# Antibody replacements against a manganese transport regulator

The binder covers a mostly helical surface of the manganese transport regulator from Actinomycetota, where acidic side chains mix with polar and hydrophobic ones. All structures and binding outcomes here are computed, and none is measured.

Target sequence: MPAGAFERYLEVIYGITAEGREVRVKEIAAALSVSNPSVSEMVDRLVDNGFVTHDKYSHIALTPKGRRVAKGLDRKHETIKSFFINVLDVDEDVADRDACEIEHVISDETLNRLVSYLDSLSP

Starting antibody Fv: VH: EVQLVESGGDLVKPGGSLKLSCAASRFRSTLLQMSWVRQTPDKRLEWVATILLVRGTQYYPDSVKGRFTISRDNAKNTLYLQMSSLRSEDTAMYYCARNDFYYFEYWGQGTSVTVSS VL: DVVMTQTPLSLPVSLGDQASISCRSSQSLDDHNGLSRLHWYLQKPGQSPKVLMYKVGFRASGVSDRFSGSGSGTDFTLKISRVEAEDLGVYFCSQSRKLRHTFGAGTKLELK

This is the structural model for those sequences.
């Protein structure tokens, strides 16, 4: 399973948690438009890799490791969107959509250089 | 440290003009926008202008479009708001802000503009 | 523009009370990642507004865990578990789903 798939799940779990809601397989499935069995399989992999816990009452929660990854994705989104709008003058809705997709595939090296570039433009 | 200091607020008559200034300290960050946000006497907040610091693109709400112009002097690190055709509803405390596309992170202390006969 | 409607406009409390403030938007604030671009500011007397909560439930640096935010789509709530004197002031919600930021009318949290 590609790293981007893990990230998309962690973002959804993070979002539901931020809303103050309990995270269950059905809520994740609805948010990602995938089947409950597919979600259950991925959650098992996320547990095995230390990103989430899944108790016997079906509650799914981010571990500290999972929370750090989810927060890192928000930083990626913000950085990419900032570049598109502030440097390239891309339309707001287009920049937001493109940033959402690119954040899952951009390497850390490229992102770090992008952050350094944006920082260098700060007056 | 981040400092934003507004000046130029005054009492003006309707139809008049006024130019506000915001002296900004230089600091490195990904906050690549500056804005003016005003607070009317009833305490309502209204965004009134943003400039993108890299390209200079300007955005305004309809309430001030065509009457207000945001600009920046990069050499002085100073933000301006040129206001014309002022109306009584433009009476407010005008804040300078440094922001990204989420929220206004840094605010000045404001400069007061009163438009009355 | 996105219209933000706050209720109540005035919220009298006693210290130690729980307080709840509602914010509704005229259109969804959810982004493509499922996070809502809804933020809260607190303006204490004689001060400029300062960000309190961002993206619904995330506390700004130095903000007490007595503050919590919830909601999605168009309906959002800020809660204070136990009101302290330092919490008094005017609370504003705002949206950044569009570059043209808009604010709620404010809720004045004040002693009875």
């Amino acid at each position: 399973m590609p790293a981007g798939a893990f990230e998309r799940y962690l973002e959804v779990i993070y979002g539901i948690t931020a809303e103050g809601r309990e995270v269950r397989v059905k809520e994740i499935a609805a948010a990602l438009s995938v089947s409950n069995p597919s979600v259950s399989e991925m959650v098992d992999r996320l547990v095995d890799n230390g990103f989430v816990t899944h108790d016997k009452y079906s509650h799914i929660a981010l571990t500290p490791k999972g929370r750090r990854v989810a927060k890192g994705l928000d930083r990626k989104h913000e950085t990419i969107k900032s570049f598109f709008i502030n440097v390239l003058d891309v339309d707001e809705d287009v920049a937001d959509r493109d940033a959402c997709e690119i954040e899952h595939v951009i390497s850390d090296e490229t992102l770090n250089r992008l952050v350094s570039y944006l920082d260098s433009l700060s007056p | 440290e981040v400092q934003l200091v507004e000046s130029g607020g005054d009492l003006v008559k309707p139809g008049g003009s006024l130019k506000l200034s915001c002296a900004a300290s230089r600091f490195r960050s990904t906050l690549l926008q500056m804005s003016w946000v005003r607070q009317t006497p009833d305490k309502r907040l209204e965004w009134v202008a943003t400039i993108l610091l890299v390209r200079g693109t300007q955005y305004y709400p309809d309430s001030v479009k065509g009457r207000f112009t945001i600009s920046r002097d990069n050499a002085k690190n100073t933000l301006y708001l040129q206001m014309s055709s002022l109306r009584s509803e433009d009476t407010a405390m005008y804040y300078c802000a440094r922001n990204d596309f989420y929220y206004f992170e840094y605010w000045g202390q404001g400069t007061s503009v009163t438009v009355s006969s | 523009d996105v219209v933000m409607t706050q209720t109540p406009l005035s919220l009298p409390v006693s210290l130690g009370d729980q307080a709840s403030i509602s914010c509704r938007s005229s259109q969804s604030l959810d982004d493509h990642n499922g996070l809502s671009r809804l933020h809260w500011y607190l303006q204490k007397p004689g001060q400029s507004p300062k960000v309190l909560m961002y993206k619904v439930g995330f506390r700004a640096s130095g903000v007490s865990d007595r503050f919590s935010g919830s909601g999605s789509g168009t309906d959002f709530t800020l809660k204070i578990s136990r009101v302290e004197a330092e919490d008094l002031g005017v609370y504003f919600c705002s949206q950044s789903r569009k570059l043209r930021h808009t604010f709620g009318a404010g809720t004045k949290l004040e002693l009875k």

Numbering is sequential along each chain. Binder residues are marked heavy or light, and unmarked residues belong to the target. Each candidate is built from and compared with the parent sequence, the best design so far.

## Heavy V54F / light K98R

Q: The starting design has no reliable pose, so its contacts are unknown. What happens when heavy Val54 in CDR-H2 becomes phenylalanine and light Lys98 in CDR-L3 becomes arginine?

A: The candidate ranks far better, and both replacements enter the parent sequence. Heavy Phe54 rests against Val87 and Leu118, while light Arg98 forms a salt bridge with Asp93. An aromatic ring suits hydrophobic neighbours and arginine suits a carboxylate, but neither can be credited separately.

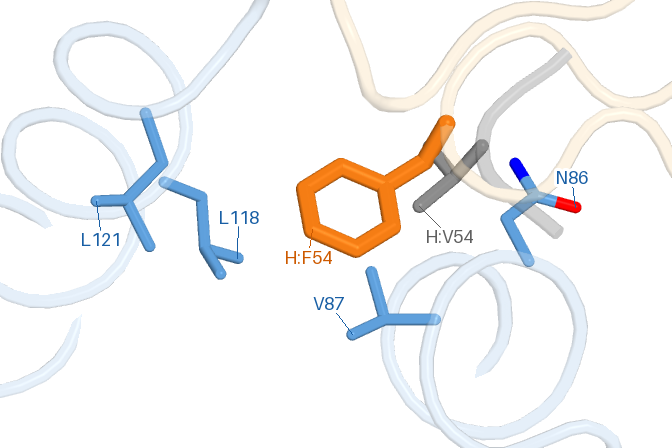
Heavy V54F beside Asn86, Val87, Leu118 and Leu121, with the old side chain gray, the new one orange and target residues blue. Throughout, dashed lines are the polar contacts of just the one model drawn; the discussion ignores those that don't recur across predictions.

## Heavy T30A

Q: Heavy Thr30 in CDR-H1 hydrogen-bonds to Asp119 and lies against Ser122. How does alanine compare?

A: Predicted affinity increases, and the replacement is kept. Heavy Ala30 meets Leu118 and bonds to Asp119 through its backbone, although heavy Leu31 leaves Val115. The smaller side chain may let the loop settle against this helix.

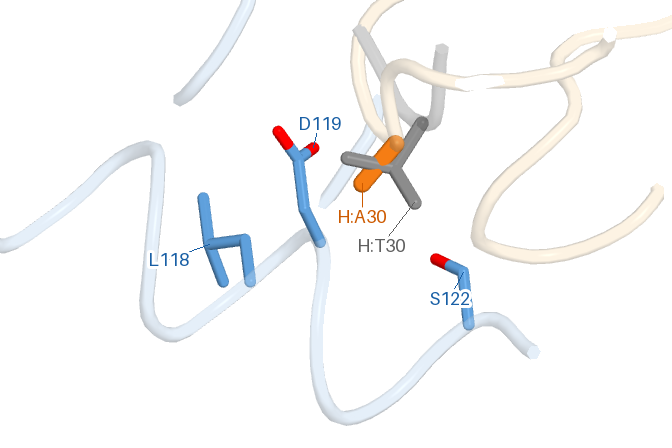
Heavy T30A with Leu118, Asp119 and Ser122.

## Light H32S

Q: Light His32 in CDR-L1 hydrogen-bonds to Asp96 and contacts Arg97 and Cys100. What does serine do here?

A: It is predicted to strengthen binding and joins the parent sequence. Light Ser32 retains the Asp96 bonds and Cys100 contact, and adds a bond to the Asp96 backbone. Light Asp31 gains a salt bridge with Lys81, while light Asn33 trades His77 and Glu103 for Asp74. A compact hydroxyl side chain probably fits better than the ring.

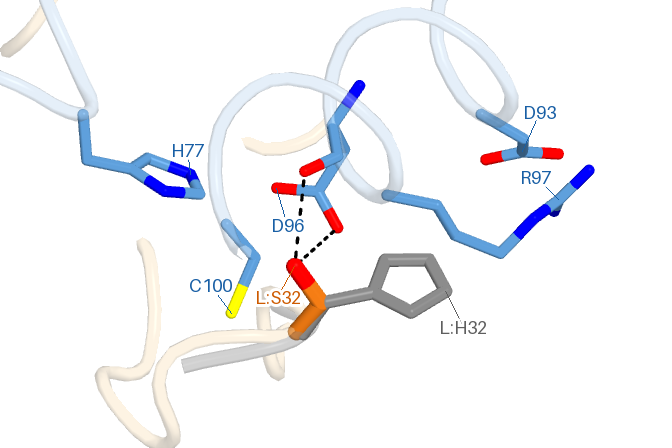
Light H32S with His77, Asp93, Asp96, Arg97 and Cys100.

## Heavy L53A / light L35M

Q: Heavy Leu53 in CDR-H2 has no persistent target contact, whereas light Leu35 in CDR-L1 sits against Tyr14 and Asp74. How do alanine and methionine, respectively, fare?

A: The pair ranks far worse and is dropped. Heavy Ala53 also lacks steady contact, and light Met35 keeps only Tyr14. Light Asp31 loses Lys81 and Asp96. This candidate alone cannot show which replacement is responsible.

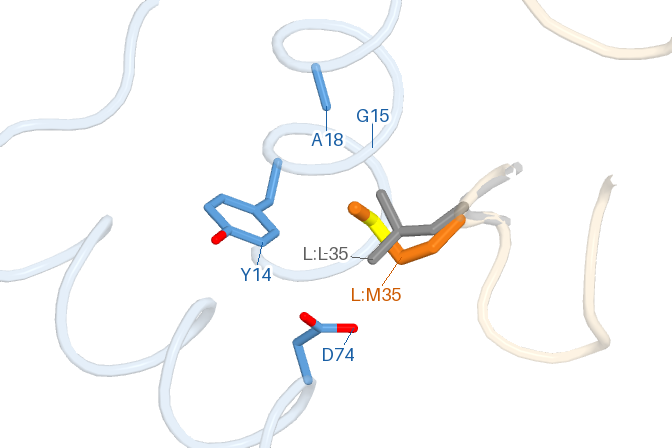
Light L35M with Tyr14, Gly15, Ala18 and Asp74.

## Heavy L53A

Q: What happens when heavy Leu53, with no steady target partner, becomes alanine on its own?

A: Predicted affinity decreases sharply, so leucine stays. Heavy Ala53 grazes Asn86, and contacts appear elsewhere, including a bond from heavy Gln33 to Asn86. These do not explain the loss. Leucine may support the loop carrying heavy Phe54, and its removal could account for the preceding result too.

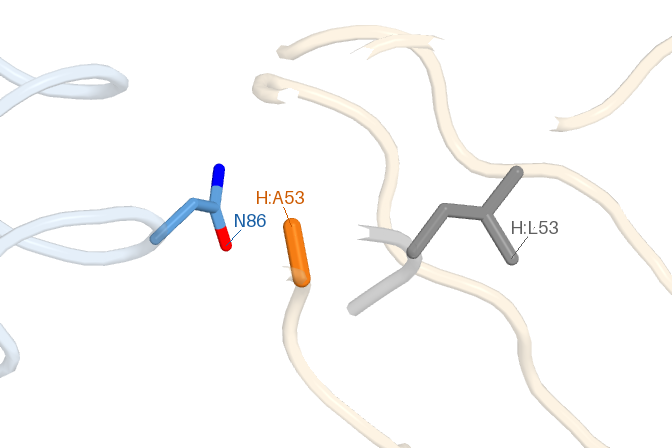
Heavy L53A near Asn86.

## Heavy L52R

Q: Heavy Leu52 in CDR-H2 leans on Asn86. How does a long, positive arginine perform?

A: It is predicted to diminish binding and is not kept. Heavy Arg52 contacts Ile85 and Asn86, bonds to the Ile85 backbone and forms a salt bridge with Asp89. Heavy Arg55 also pairs with Asp89 but leaves Asn86. The added contacts may not repay the cost of desolvating a charge and rearranging the loop.

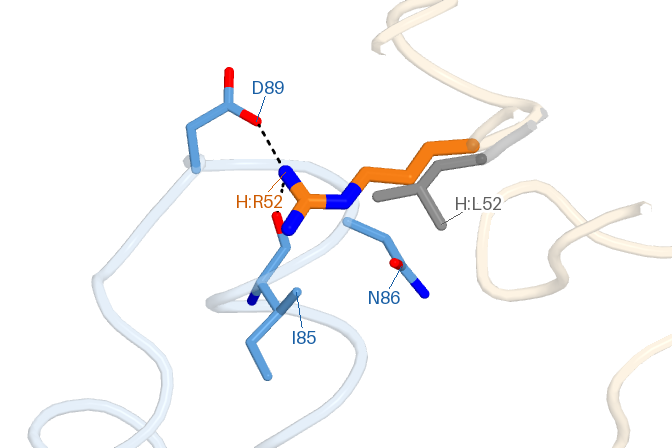
Heavy L52R with Ile85, Asn86 and Asp89.

## Light L35F

Q: Light Leu35 touches Tyr14 and Asp74. What follows from making it phenylalanine?

A: The candidate ranks worse, leaving the parent sequence unchanged. Light Phe35 contacts Tyr14 and Gly15 but misses Asp74, and contacts shift along CDR-L1. Flexible methionine also missed Asp74, so leucine's branched shape may suit this spot particularly well.

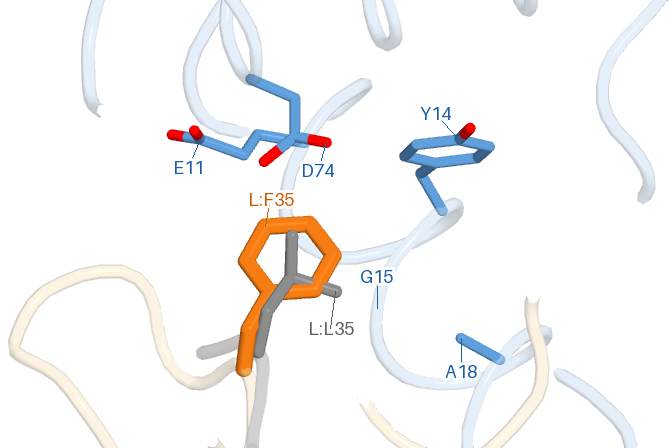
Light L35F with Glu11, Tyr14, Gly15, Ala18 and Asp74.

## Heavy R55S / light R37Y

Q: Heavy Arg55 in CDR-H2 lies along Asn86 and Val87, bonding to the latter's backbone. Light Arg37 in CDR-L1 forms a salt bridge with Glu78 but sits near positive Lys81. What if they become serine and tyrosine, respectively?

A: The pair is predicted to weaken binding greatly and is discarded. Heavy Ser55 only brushes Asn86, and light Tyr37 only skims His77, Glu78 and Lys81. Both positions lose their polar links, so either could contribute.

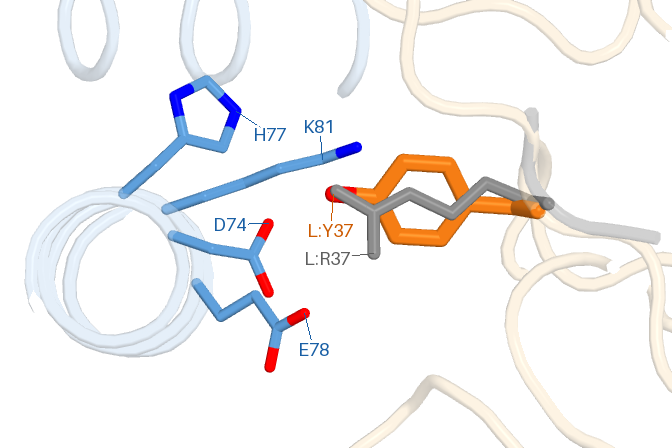
Light R37Y with Asp74, His77, Glu78 and Lys81.

## Light D31A

Q: Light Asp31 in CDR-L1 forms a salt bridge with Lys81 and touches Asp96, but shares its negative charge with nearby Glu78 and Asp96. How does alanine compare?

A: Predicted affinity is about the same, and the parent sequence stands. Light Ala31 makes only faint contact with Asp96. The lost attraction and the relieved repulsion may roughly cancel.

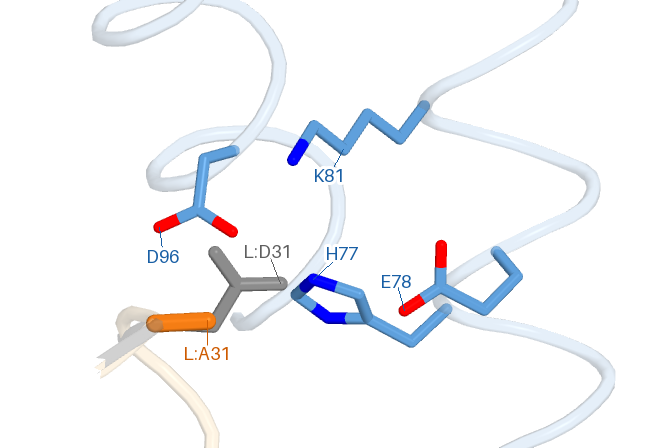
Light D31A with His77, Glu78, Lys81 and Asp96.

## Light F58I

Q: Light Phe58 in CDR-L2 covers Tyr14 and Ala18. What is the effect of isoleucine?

A: The candidate ranks about level and is not adopted. Light Ile58 covers the same residues, while heavy Leu31 gains Leu118 and heavy Tyr102 gains Asp74. Hydrophobic bulk seems sufficient here, with or without a ring.

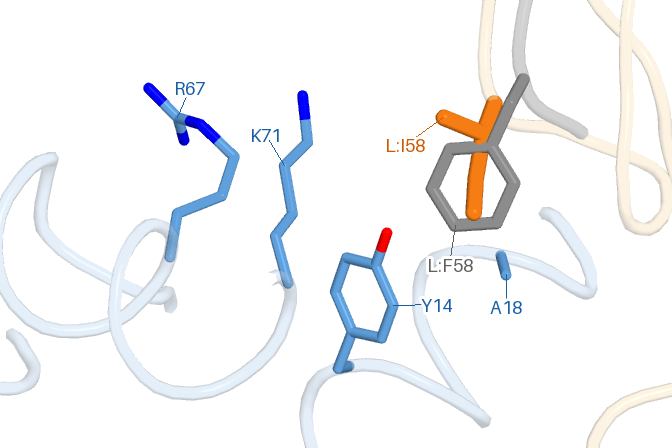
Light F58I with Tyr14, Ala18, Arg67 and Lys71.

## Heavy S29F

Q: Heavy Ser29 in CDR-H1 makes glancing contact with Asp119. What does phenylalanine bring?

A: Predicted affinity decreases steeply, so serine remains. Heavy Phe29 merely grazes Val115, Asp119 and Ser122, and light Asp31 and light Ser32 lose some contacts. The ring may disturb the loop or the pose, although the contacts do not explain so large a loss.

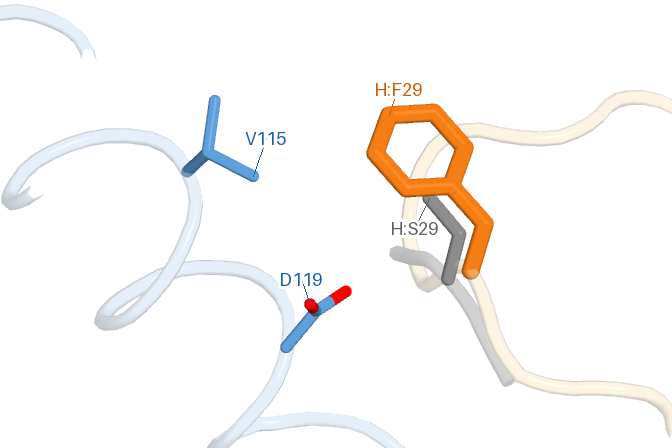
Heavy S29F with Val115 and Asp119.

## Light D30K / light L99I

Q: Light Asp30 in CDR-L1 has no lasting target contact. Light Leu99 in CDR-L3 rests on Glu92 and bonds to it through its backbone. How do lysine and isoleucine, respectively, perform?

A: The pair ranks about the same and is not carried forward. Light Lys30 scarcely reaches Glu19, and light Ile99 preserves the Glu92 contacts, as suits a similar side chain on the same backbone. CDR-L1 contacts shift much as with light L35F, suggesting that this shift alone is not costly.

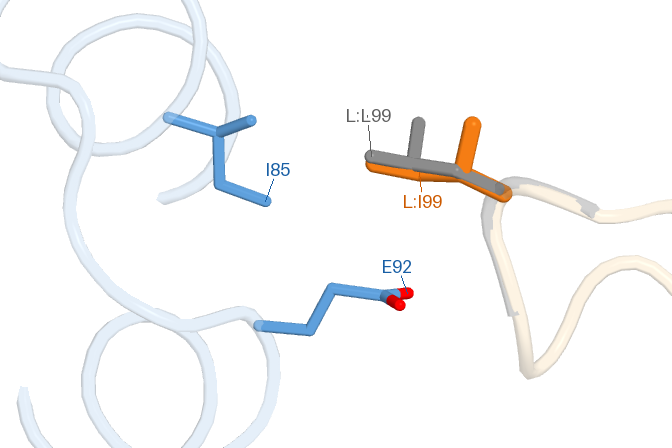
Light L99I with Ile85 and Glu92.

## Light D31A / light R37Y

Q: Light Asp31 pairs with Lys81 near acidic Glu78 and Asp96, while light Arg37 pairs with Glu78 near Lys81. What happens when they become alanine and tyrosine together?

A: The combination is predicted to boost binding and becomes the parent sequence. Light Tyr37 hydrogen-bonds to Glu78, and light Ala31 brushes Asp96. Light Ser32 loses its bond to the Asp96 backbone, and light Asn33 its bond to Asp74. Neutral side chains probably suit this mixed-charge patch by avoiding repulsion.

Since light D31A alone changes little, tyrosine appears to help when alanine is present. That casts suspicion on heavy R55S in the earlier pair, though tyrosine may also depend on the removal of light Asp31.

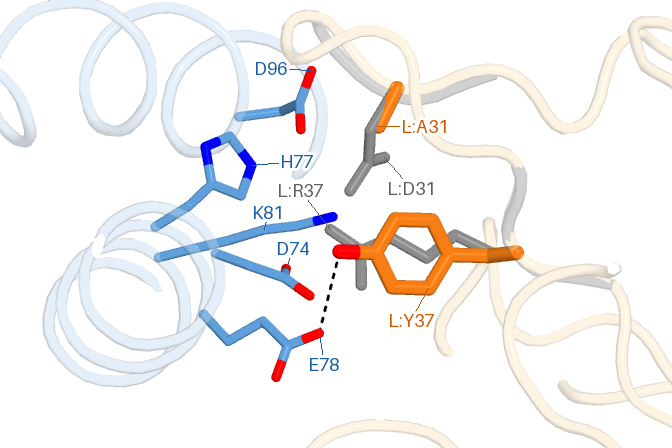
Light D31A / light R37Y with Asp74, His77, Glu78, Lys81 and Asp96.

## Heavy Y59R

Q: Heavy Tyr59 in CDR-H2 just reaches Asp89. How does arginine fare?

A: Predicted affinity holds roughly steady, and tyrosine stays. Heavy Arg59 grazes Ile85 and forms no salt bridge with Asp89. Light Arg98 gains Glu92 and light Leu99 gains Ile85, to no clear benefit. This position seems peripheral.

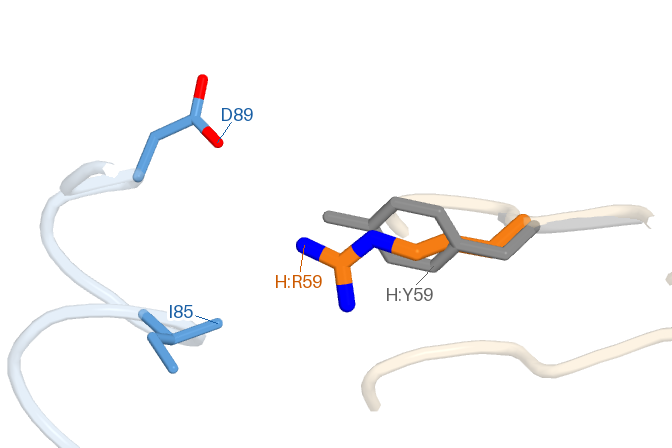
Heavy Y59R with Ile85 and Asp89.

## What this target wants from a binder

The best design carries heavy T30A/V54F and light D31A/H32S/R37Y/K98R. It ranks far better than the start and has a confidently predicted interface.

Final sequence: VH: EVQLVESGGDLVKPGGSLKLSCAASRFRSALLQMSWVRQTPDKRLEWVATILLFRGTQYYPDSVKGRFTISRDNAKNTLYLQMSSLRSEDTAMYYCARNDFYYFEYWGQGTSVTVSS VL: DVVMTQTPLSLPVSLGDQASISCRSSQSLDASNGLSYLHWYLQKPGQSPKVLMYKVGFRASGVSDRFSGSGSGTDFTLKISRVEAEDLGVYFCSQSRRLRHTFGAGTKLELK

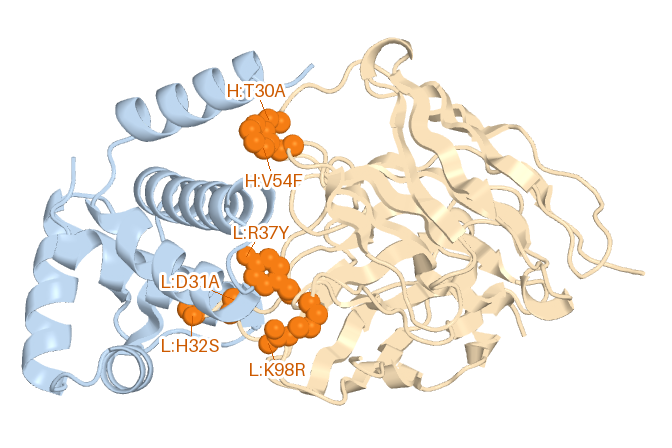
The final complex, with the target pale blue, the binder pale orange and side chains that differ from the start as orange spheres.

On the heavy chain, the predictions favor aromatic Phe54 against Val87, Leu118 and Leu121, and small Ala30 beside Leu118 and Asp119. They favor keeping heavy Leu52 and heavy Leu53, and probably heavy Arg55, which reaches the Val87 backbone.

On the light chain, they favor small, polar Ser32 at Asp96 and neutral Ala31 together with Tyr37, which bonds to Glu78. Tyr14 is covered by light Leu35 and a hydrophobic residue at light 58. Positive charges also carry the modelled interface: light Lys55 pairs with Asp74 and Glu78, light Arg97 with Asp93 and Asp96, and light Arg98 with Asp93.

The predictions discourage phenylalanine at heavy 29 or light 35, arginine at heavy 52 and alanine at heavy 53. They also warn against assuming that an extra salt bridge helps, or that a residue without target contacts is free to change.